# Antibody Fv designs against an HTH cro/C1-type domain-containing protein from Lactobacillales

Target sequence: MSRIQECLIDYINNTDRTIHQISQESKINHSQLYRVASGERKNLGLQASFRLADALGVEINELREDEKDESRQ

Starting Fv, with heavy (HC) and light (LC) chains each numbered sequentially: VH: EVQLVESGGGLVQPGGSLRLSCAASGFTPKFKSTHWVRQAPGKGLEWVAYIFEQVGLKYYADSVKGRFTISADTSKNTAYLQMNSLRAEDTAVYYCARDPPRKGGTYRLSRPLAYWGQGTLVTVSS VL: DIQMTQSPSSLSASVGDRVTITCRASQSIDLSAAWYQQKPGKAPKLLIYSADSLESGVPSRFSGSRSGTDFTLTISSLQPEDFATYYCQQNDTFRLTFGQGTKVEIK

All structures and effects described here came from computational prediction, and none was confirmed by experiment.

## Trial 1: HC Pro100→Ala and LC Asp92→Arg

The pair came out ahead of the starting design in the prediction and became the template. LC Asp92, in CDR-L3, had only grazed target Glu6, an acid like itself. Arginine formed salt bridges with target Glu6 and Asp66, despite lying near target Arg3. In CDR-H3, HC Ala100 lost the proline's faint touch on target Asn14. The charge reversal was the likelier source of the gain, though it was not tested alone.

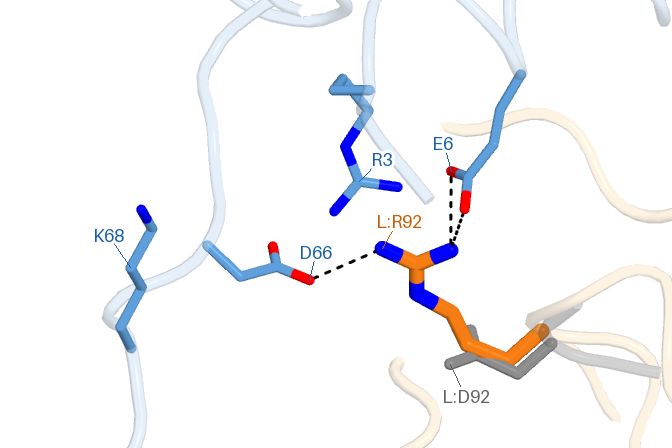
LC Asp92→Arg with target Arg3, Glu6, Asp66 and Lys68; close-ups show the old side chain gray, the new one orange and target residues blue. Throughout, dashed lines are the polar contacts of just the one model drawn; the description keeps to bonds found in a majority of the models.

## Trial 2: HC Lys32→Ile, Tyr50→Phe, Lys103→Arg and Leu109→Ala

The calculation disfavored these swaps, and the template stayed. HC Lys32, in CDR-H1, had packed against target Asn13 and hydrogen-bonded to its backbone, a bond no isoleucine side chain can make. HC Ala109 lost the leucine's packing on target Asp10, while HC positions 50 and 103 gave up marginal contacts. The pose also shifted, and the bridge from LC Arg92 to target Glu6 disappeared.

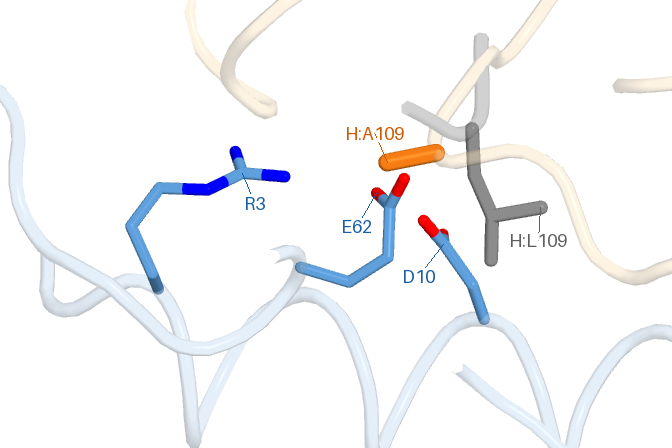
HC Leu109→Ala with target Arg3, Asp10 and Glu62.

## Trial 3: HC Phe31→Leu, Phe52→Trp, Tyr59→Gln and LC Phe94→Trp

This variant was a far poorer predicted binder and was dropped. It could not be placed reliably, so its contacts were unknown. In the template, HC Phe52 of CDR-H2 lay against target Ile9, Ile12 and Asn13, LC Phe94 against target Met1, Glu6 and Ile9, and HC Tyr59 against target Met1. Two bulky tryptophans may have crowded this largely hydrophobic patch.

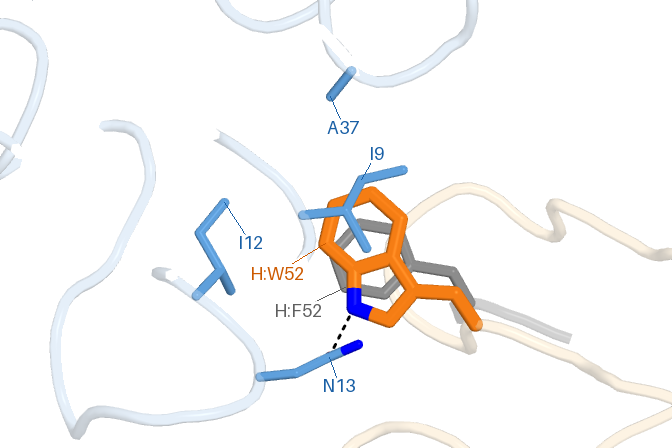
HC Phe52→Trp with target Ile9, Ile12, Asn13 and Ala37.

## Trial 4: HC Pro29→Ser, Phe31→Leu, Ser33→Gly and LC Arg92→Ser

These swaps came out behind the template, with no dependable binding mode predicted. HC Ser33, in CDR-H1, had hydrogen-bonded to target Asn13 through both backbone and side chain, and glycine lacks the hydroxyl. Serine at LC 92 could not replace the salt bridges to target Glu6 and Asp66. Either loss seemed more consequential than changing the weakly engaged HC Pro29 and Phe31.

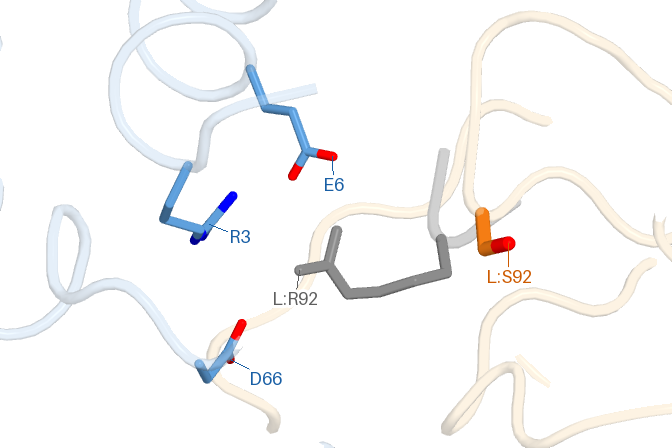
LC Arg92→Ser with target Arg3, Glu6 and Asp66.

## Trial 5: HC Tyr50→Arg, Phe52→Leu, Arg111→Lys and LC Phe94→Tyr

The set was strongly disfavored by the calculation and was not kept. Its placement was too uncertain to interpret. It removed the HC Phe52 ring and introduced a charge at HC 50, near hydrophobic target Ile9. It also replaced HC Arg111 of CDR-H3, which had bridged target Glu6 and Asp10, a dual role that suits arginine's broad guanidinium group. No single swap could be blamed.

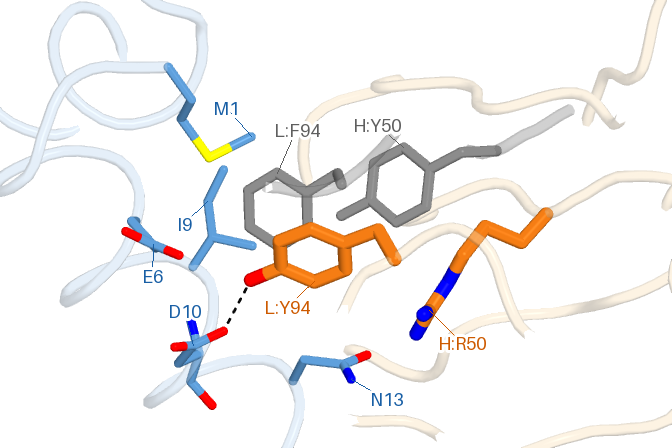
LC Phe94→Tyr and HC Tyr50→Arg with target Met1, Glu6, Ile9, Asp10 and Asn13.

## Trial 6: HC Gln54→Glu, Asp99→Val, Pro101→Val and Thr106→Arg

A better predicted binder resulted, and all four swaps entered the template. HC Glu54, in CDR-H2, kept the packing on target Ile19 and added a hydrogen bond to its backbone, for which a carboxylate is a good acceptor. In CDR-H3, HC Val101 packed on target Asp10 and Asn14, Val99 made no lasting contact, and Arg106 merely brushed target Glu62. HC Lys32 gained packing on target Ile12. The new bond was a plausible contributor, but the credit could not be divided.

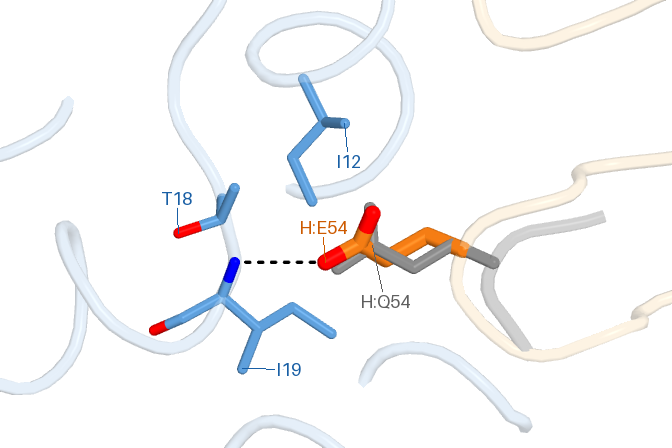
HC Gln54→Glu with target Ile12, Thr18 and Ile19.

## Trial 7: HC Phe52→Ile and Leu57→Ala

These two CDR-H2 swaps fell far behind in the prediction and were discarded. The model found no convincing arrangement. HC Phe52 had covered target Ile9, Ile12 and Asn13, while HC Leu57 had lightly touched target Met1, Gln5, Ile9, Ala37 and Ser38. Both replacements were hydrophobic but smaller, suggesting that this surface needed size and shape as well as nonpolar character.

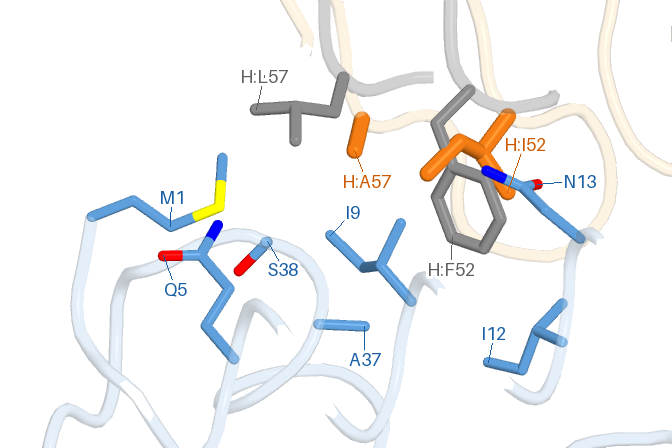
HC Phe52→Ile and Leu57→Ala with target Met1, Gln5, Ile9, Ile12, Asn13, Ala37 and Ser38.

## Trial 8: HC Phe52→Trp, Val101→Ala, Arg106→Gly and LC Phe94→Ile

The calculation heavily disfavored this combination, leaving the template unchanged. As with the earlier tryptophan at HC 52, no trustworthy complex emerged. That ring may have fitted poorly, but the other swaps also shortened the side chain packing on target Asp10 and Asn14 and removed the LC ring lying on target Met1 and Ile9.

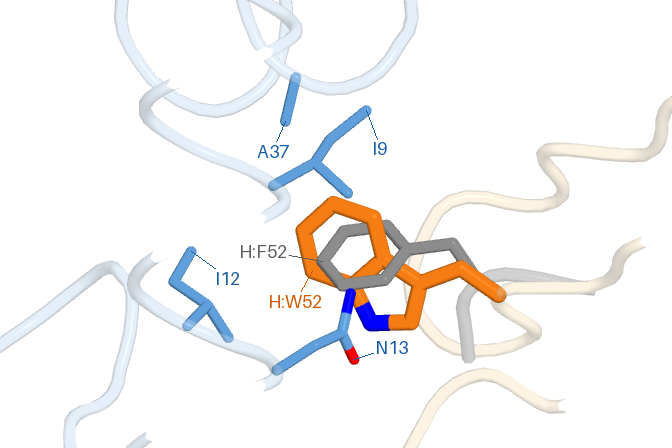
HC Phe52→Trp with target Ile9, Ile12, Asn13 and Ala37.

## Trial 9: HC Leu57→Ser, Tyr107→Asn, LC Gln27→Asp and Phe94→Leu

This design was a much poorer predicted binder and was set aside. LC Leu94 still packed on target Met1 but lost Ile9, and HC Ser57 retained only faint contact with target Ala37 and Ser38. HC Asn107, in CDR-H3, lost the backbone hydrogen bond to target Arg3. A new salt bridge from LC Asp27 in CDR-L1 to target Lys68 apparently could not offset these losses.

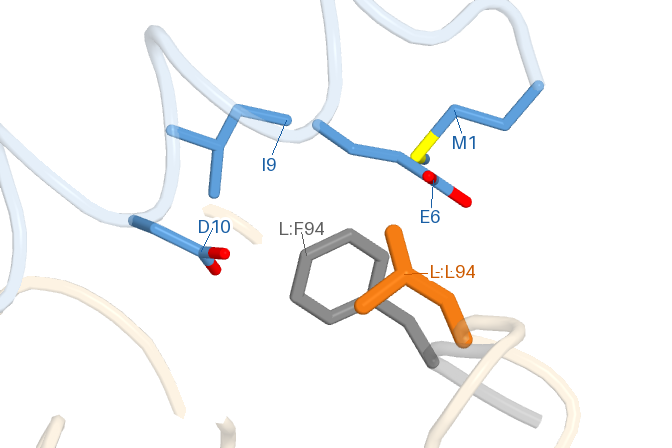
LC Phe94→Leu with target Met1, Glu6, Ile9 and Asp10.

## Trial 10: HC Phe31→Asn, Phe52→Met, Leu57→Asn and Tyr107→Pro

The prediction put this variant far behind the template, which was retained. HC Asn57 gained hydrogen bonds to the backbone of target Ala37 and Ser38, and HC Asn31 grazed target Ile12. However, HC Met52 packed only on target Ile9, HC Pro107 lost the bond to target Arg3, and HC Lys32 came off target Ile12. Added polar bonds seemed a poor trade for that coverage.

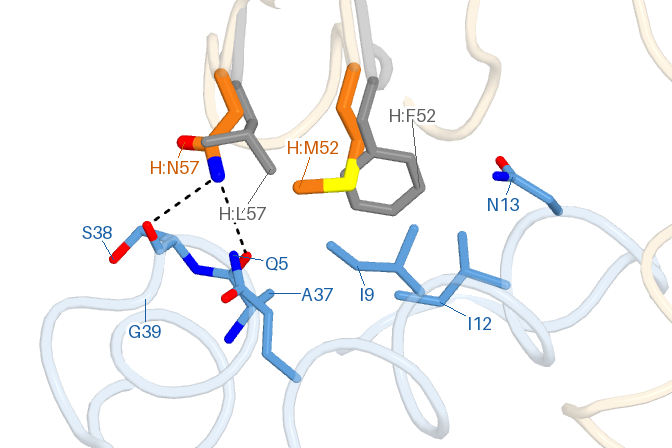
HC Leu57→Asn and Phe52→Met with target Gln5, Ile9, Ile12, Asn13, Ala37, Ser38 and Gly39.

## Trial 11: HC Pro29→Leu, Phe31→His, Leu109→Arg and LC Phe94→Tyr

The calculation favored these swaps, and all were carried forward. LC Tyr94 kept the packing on target Met1 and Ile9 and added a hydrogen bond to target Asp10. HC Arg109 likewise kept its packing on target Asp10 while gaining a salt bridge with target Glu62. Both added polar contacts without surrendering existing ones, which may explain the result.

In CDR-H1, HC Leu29 lost the proline's packing on target Thr15 and Asp16, His31 made only light contacts, and Lys32 moved from target Ile12 to Asn13. HC Phe52 lost its packing on target Asn13. Tyrosine's presence here suggested that the other swaps had driven the setback in trial 5.

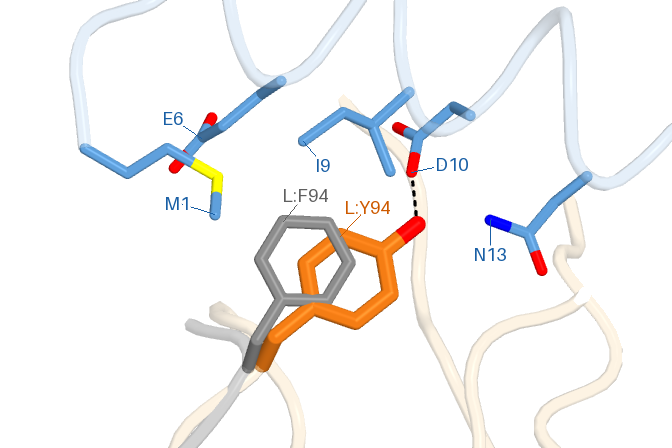
LC Phe94→Tyr with target Met1, Glu6, Ile9, Asp10 and Asn13.

## Trial 12: HC Gly104→Asp and LC Ala33→Leu

The pair gave a poorer predicted binder and was not adopted. Neither position, in CDR-H3 and CDR-L1 respectively, held a steady target contact before or after, so contacts did not explain the result. An indirect effect on loop shape was possible.

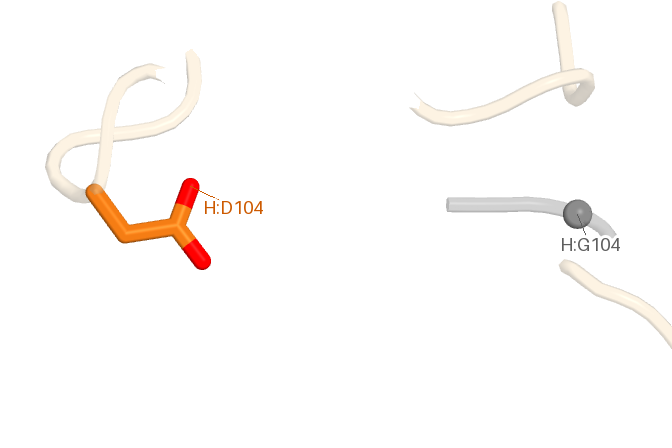
HC Gly104→Asp, with the old binder laid onto the new pose and no target residue close enough to draw.

## Trial 13: HC Lys32→Asp, Glu54→Leu, Tyr107→Thr and Arg108→Asn

This set came out behind, and the template stood. HC Asp32 lost the lysine's hold on target Asn13, and HC Ser33 lost its backbone bond to the same residue. HC Asn108, in CDR-H3, gave up a salt bridge with target Asp66. These losses probably mattered most, although HC Tyr50 and Phe52 gained contacts with target Asn13. HC Leu54 still packed on target Ile19, and HC Thr107 preserved the tyrosine's contacts with target Arg3, Asn61 and Glu62.

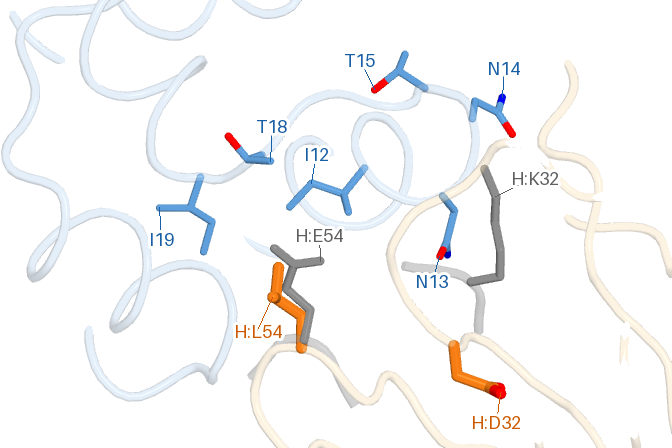
HC Glu54→Leu and Lys32→Asp with target Ile12, Asn13, Asn14, Thr15, Thr18 and Ile19.

## Trial 14: HC Glu54→Gln, Tyr59→Ile, Arg108→Met and LC Arg92→Asn

The variant was disfavored by the calculation and went no further. HC Arg108 and LC Arg92 had both formed salt bridges with target Asp66, and their neutral replacements formed none. Relieving the like-charge approach of HC Arg108 to target Arg3 apparently did not compensate. HC Gln54 also loosened its contact with target Ile19, whereas HC Ile59 still packed on target Met1.

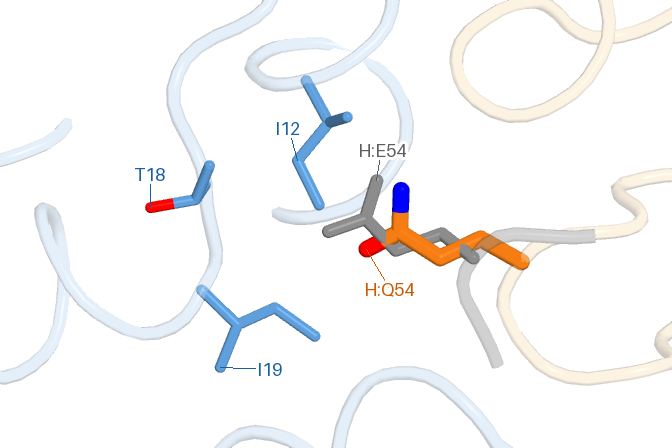
HC Glu54→Gln with target Ile12, Thr18 and Ile19.

## Trial 15: HC His31→Asp, Gly56→Asp, Val101→Arg and LC Asn91→Tyr

These swaps made a far poorer predicted binder and were rejected. HC Val101 had packed on target Asp10, Asn13 and Asn14, whereas the longer arginine reached target Thr15 and bonded to its backbone. The pose shifted, and HC Lys32 lost target Asn13, despite new CDR-H3 contacts with target Asp10 and Glu62. The other three positions touched little or nothing, though they could have acted indirectly.

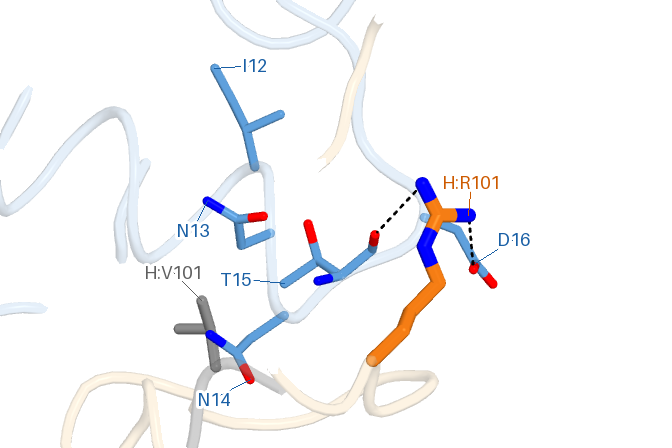
HC Val101→Arg with target Ile12, Asn13, Asn14, Thr15 and Asp16, the old binder laid onto the new pose.

## Trial 16: HC Lys32→Asp, Tyr50→Thr, Tyr59→Met and LC Tyr94→Trp

This combination trailed the template by a wide margin in the prediction, with no reliable docking, and was dropped. It again removed the lysine that engaged target Asn13. Tryptophan at LC 94 also lacked the hydroxyl suited to target Asp10 and may have been too large beside target Met1 and Ile9. The loss of two HC tyrosine rings further obscured the cause.

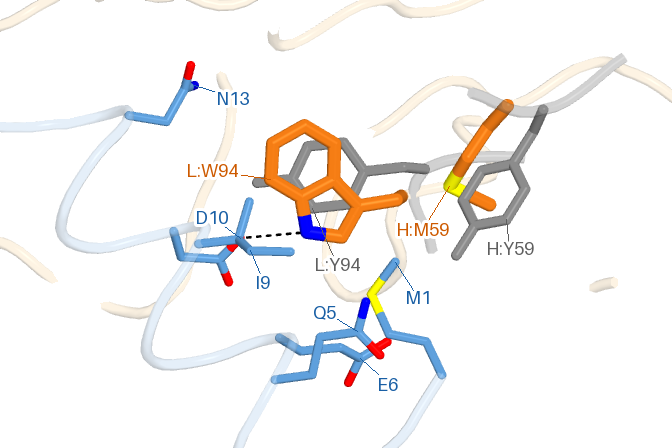
LC Tyr94→Trp and HC Tyr59→Met with target Met1, Gln5, Glu6, Ile9, Asp10 and Asn13.

## Trial 17: HC Leu29→Pro, His31→Phe, Val55→Thr and Val101→Pro

The calculation strongly disfavored this set, three swaps of which restored starting residues, so the template remained. HC Thr55, in CDR-H2, kept the valine's packing on target Tyr34, Ala37 and Ser38, though with a more polar side chain. HC Pro101 only skimmed target Asn14, the pose moved, and HC Lys32 lost its bond to target Asn13. Proline had packed well at HC 101 earlier, so its fit probably depended on the surrounding residues.

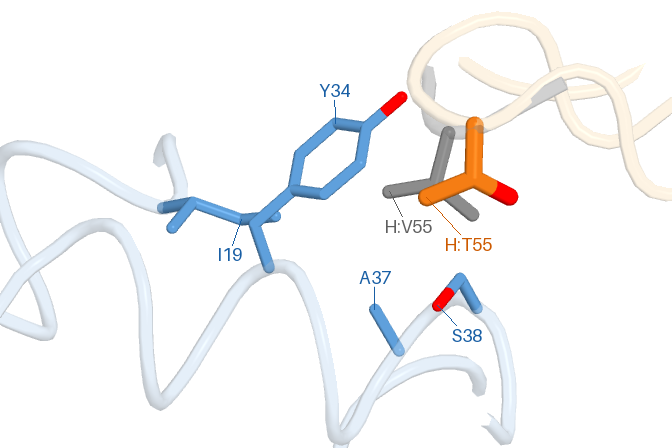
HC Val55→Thr with target Ile19, Tyr34, Ala37 and Ser38.

## Trial 18: HC Tyr107→Arg and Arg109→Asn

The pair came out about level in the prediction and did not replace the template. HC Arg107 kept the backbone bond to target Arg3, bonded to the backbone of target Arg64 and bridged to target Asp66. It also brought like charge near target Arg3 and lost packing on target Asn61 and Glu62. HC Asn109 traded its bridge to target Glu62 for a hydrogen bond to target Asp10, while HC Arg108 gained a bridge to target Glu6. Gains and losses appeared to cancel.

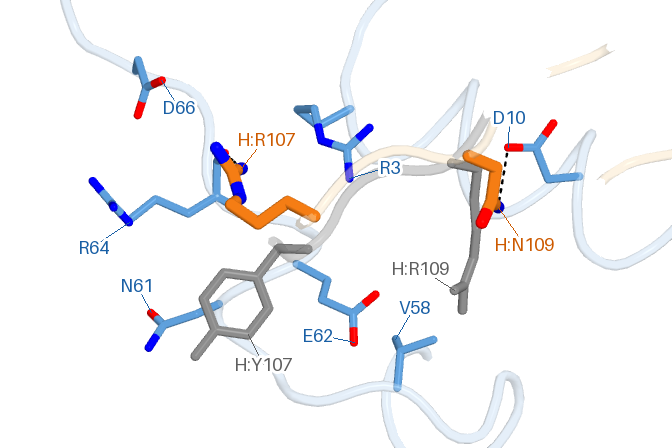
HC Tyr107→Arg and Arg109→Asn with target Arg3, Asp10, Val58, Asn61, Glu62, Arg64 and Asp66.

## The final design and the target's preferences

The best design was the template from trial 11, which included the swaps of trials 1 and 6. It was a far better predicted binder than the start, with a moderately confident modelled interface.

Final sequence: VH: EVQLVESGGGLVQPGGSLRLSCAASGFTLKHKSTHWVRQAPGKGLEWVAYIFEEVGLKYYADSVKGRFTISADTSKNTAYLQMNSLRAEDTAVYYCARVAVRKGGRYRRSRPLAYWGQGTLVTVSS VL: DIQMTQSPSSLSASVGDRVTITCRASQSIDLSAAWYQQKPGKAPKLLIYSADSLESGVPSRFSGSRSGTDFTLTISSLQPEDFATYYCQQNRTYRLTFGQGTKVEIK

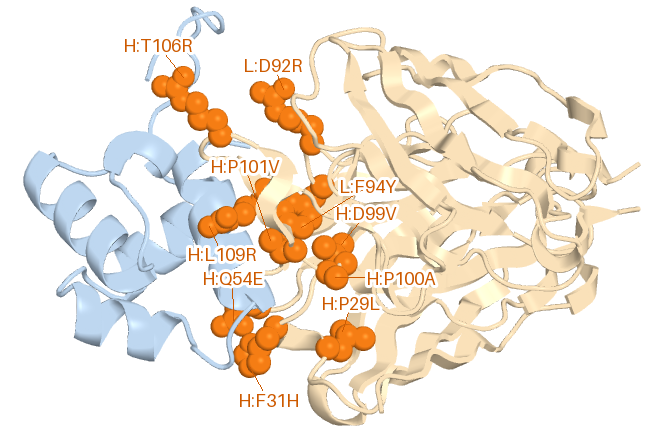
The final complex, with the target pale blue, the binder pale orange and side chains that differ from the start as orange spheres.

The predictions favored aromatic cover of the target's hydrophobic patch, with HC Phe52 on target Ile9 and Ile12, and LC Tyr94 on target Met1 and Ile9, its hydroxyl suited to target Asp10. HC Tyr59 added packing on target Met1, HC Glu54 on target Ile19 and HC Val55 on target Tyr34, Ala37 and Ser38. Target Asn13 was best served by hydrogen bonds from HC Lys32 and Ser33, with compact HC Val101 alongside.

They also favored arginines facing the target's acids: HC Arg111 at Glu6 and Asp10, HC Arg109 at Glu62, and HC Arg108 and LC Arg92 at Asp66. HC 107 was more permissive, since tyrosine, threonine and arginine all kept its backbone bond to target Arg3.

Swaps were always made in groups, so the lessons for single positions remained inferences. On that evidence, the predictions argued against replacing HC Phe52 or Lys32, shrinking HC Leu57, putting tryptophan or an aliphatic residue at LC 94, and neutralizing the arginines that met target Asp66.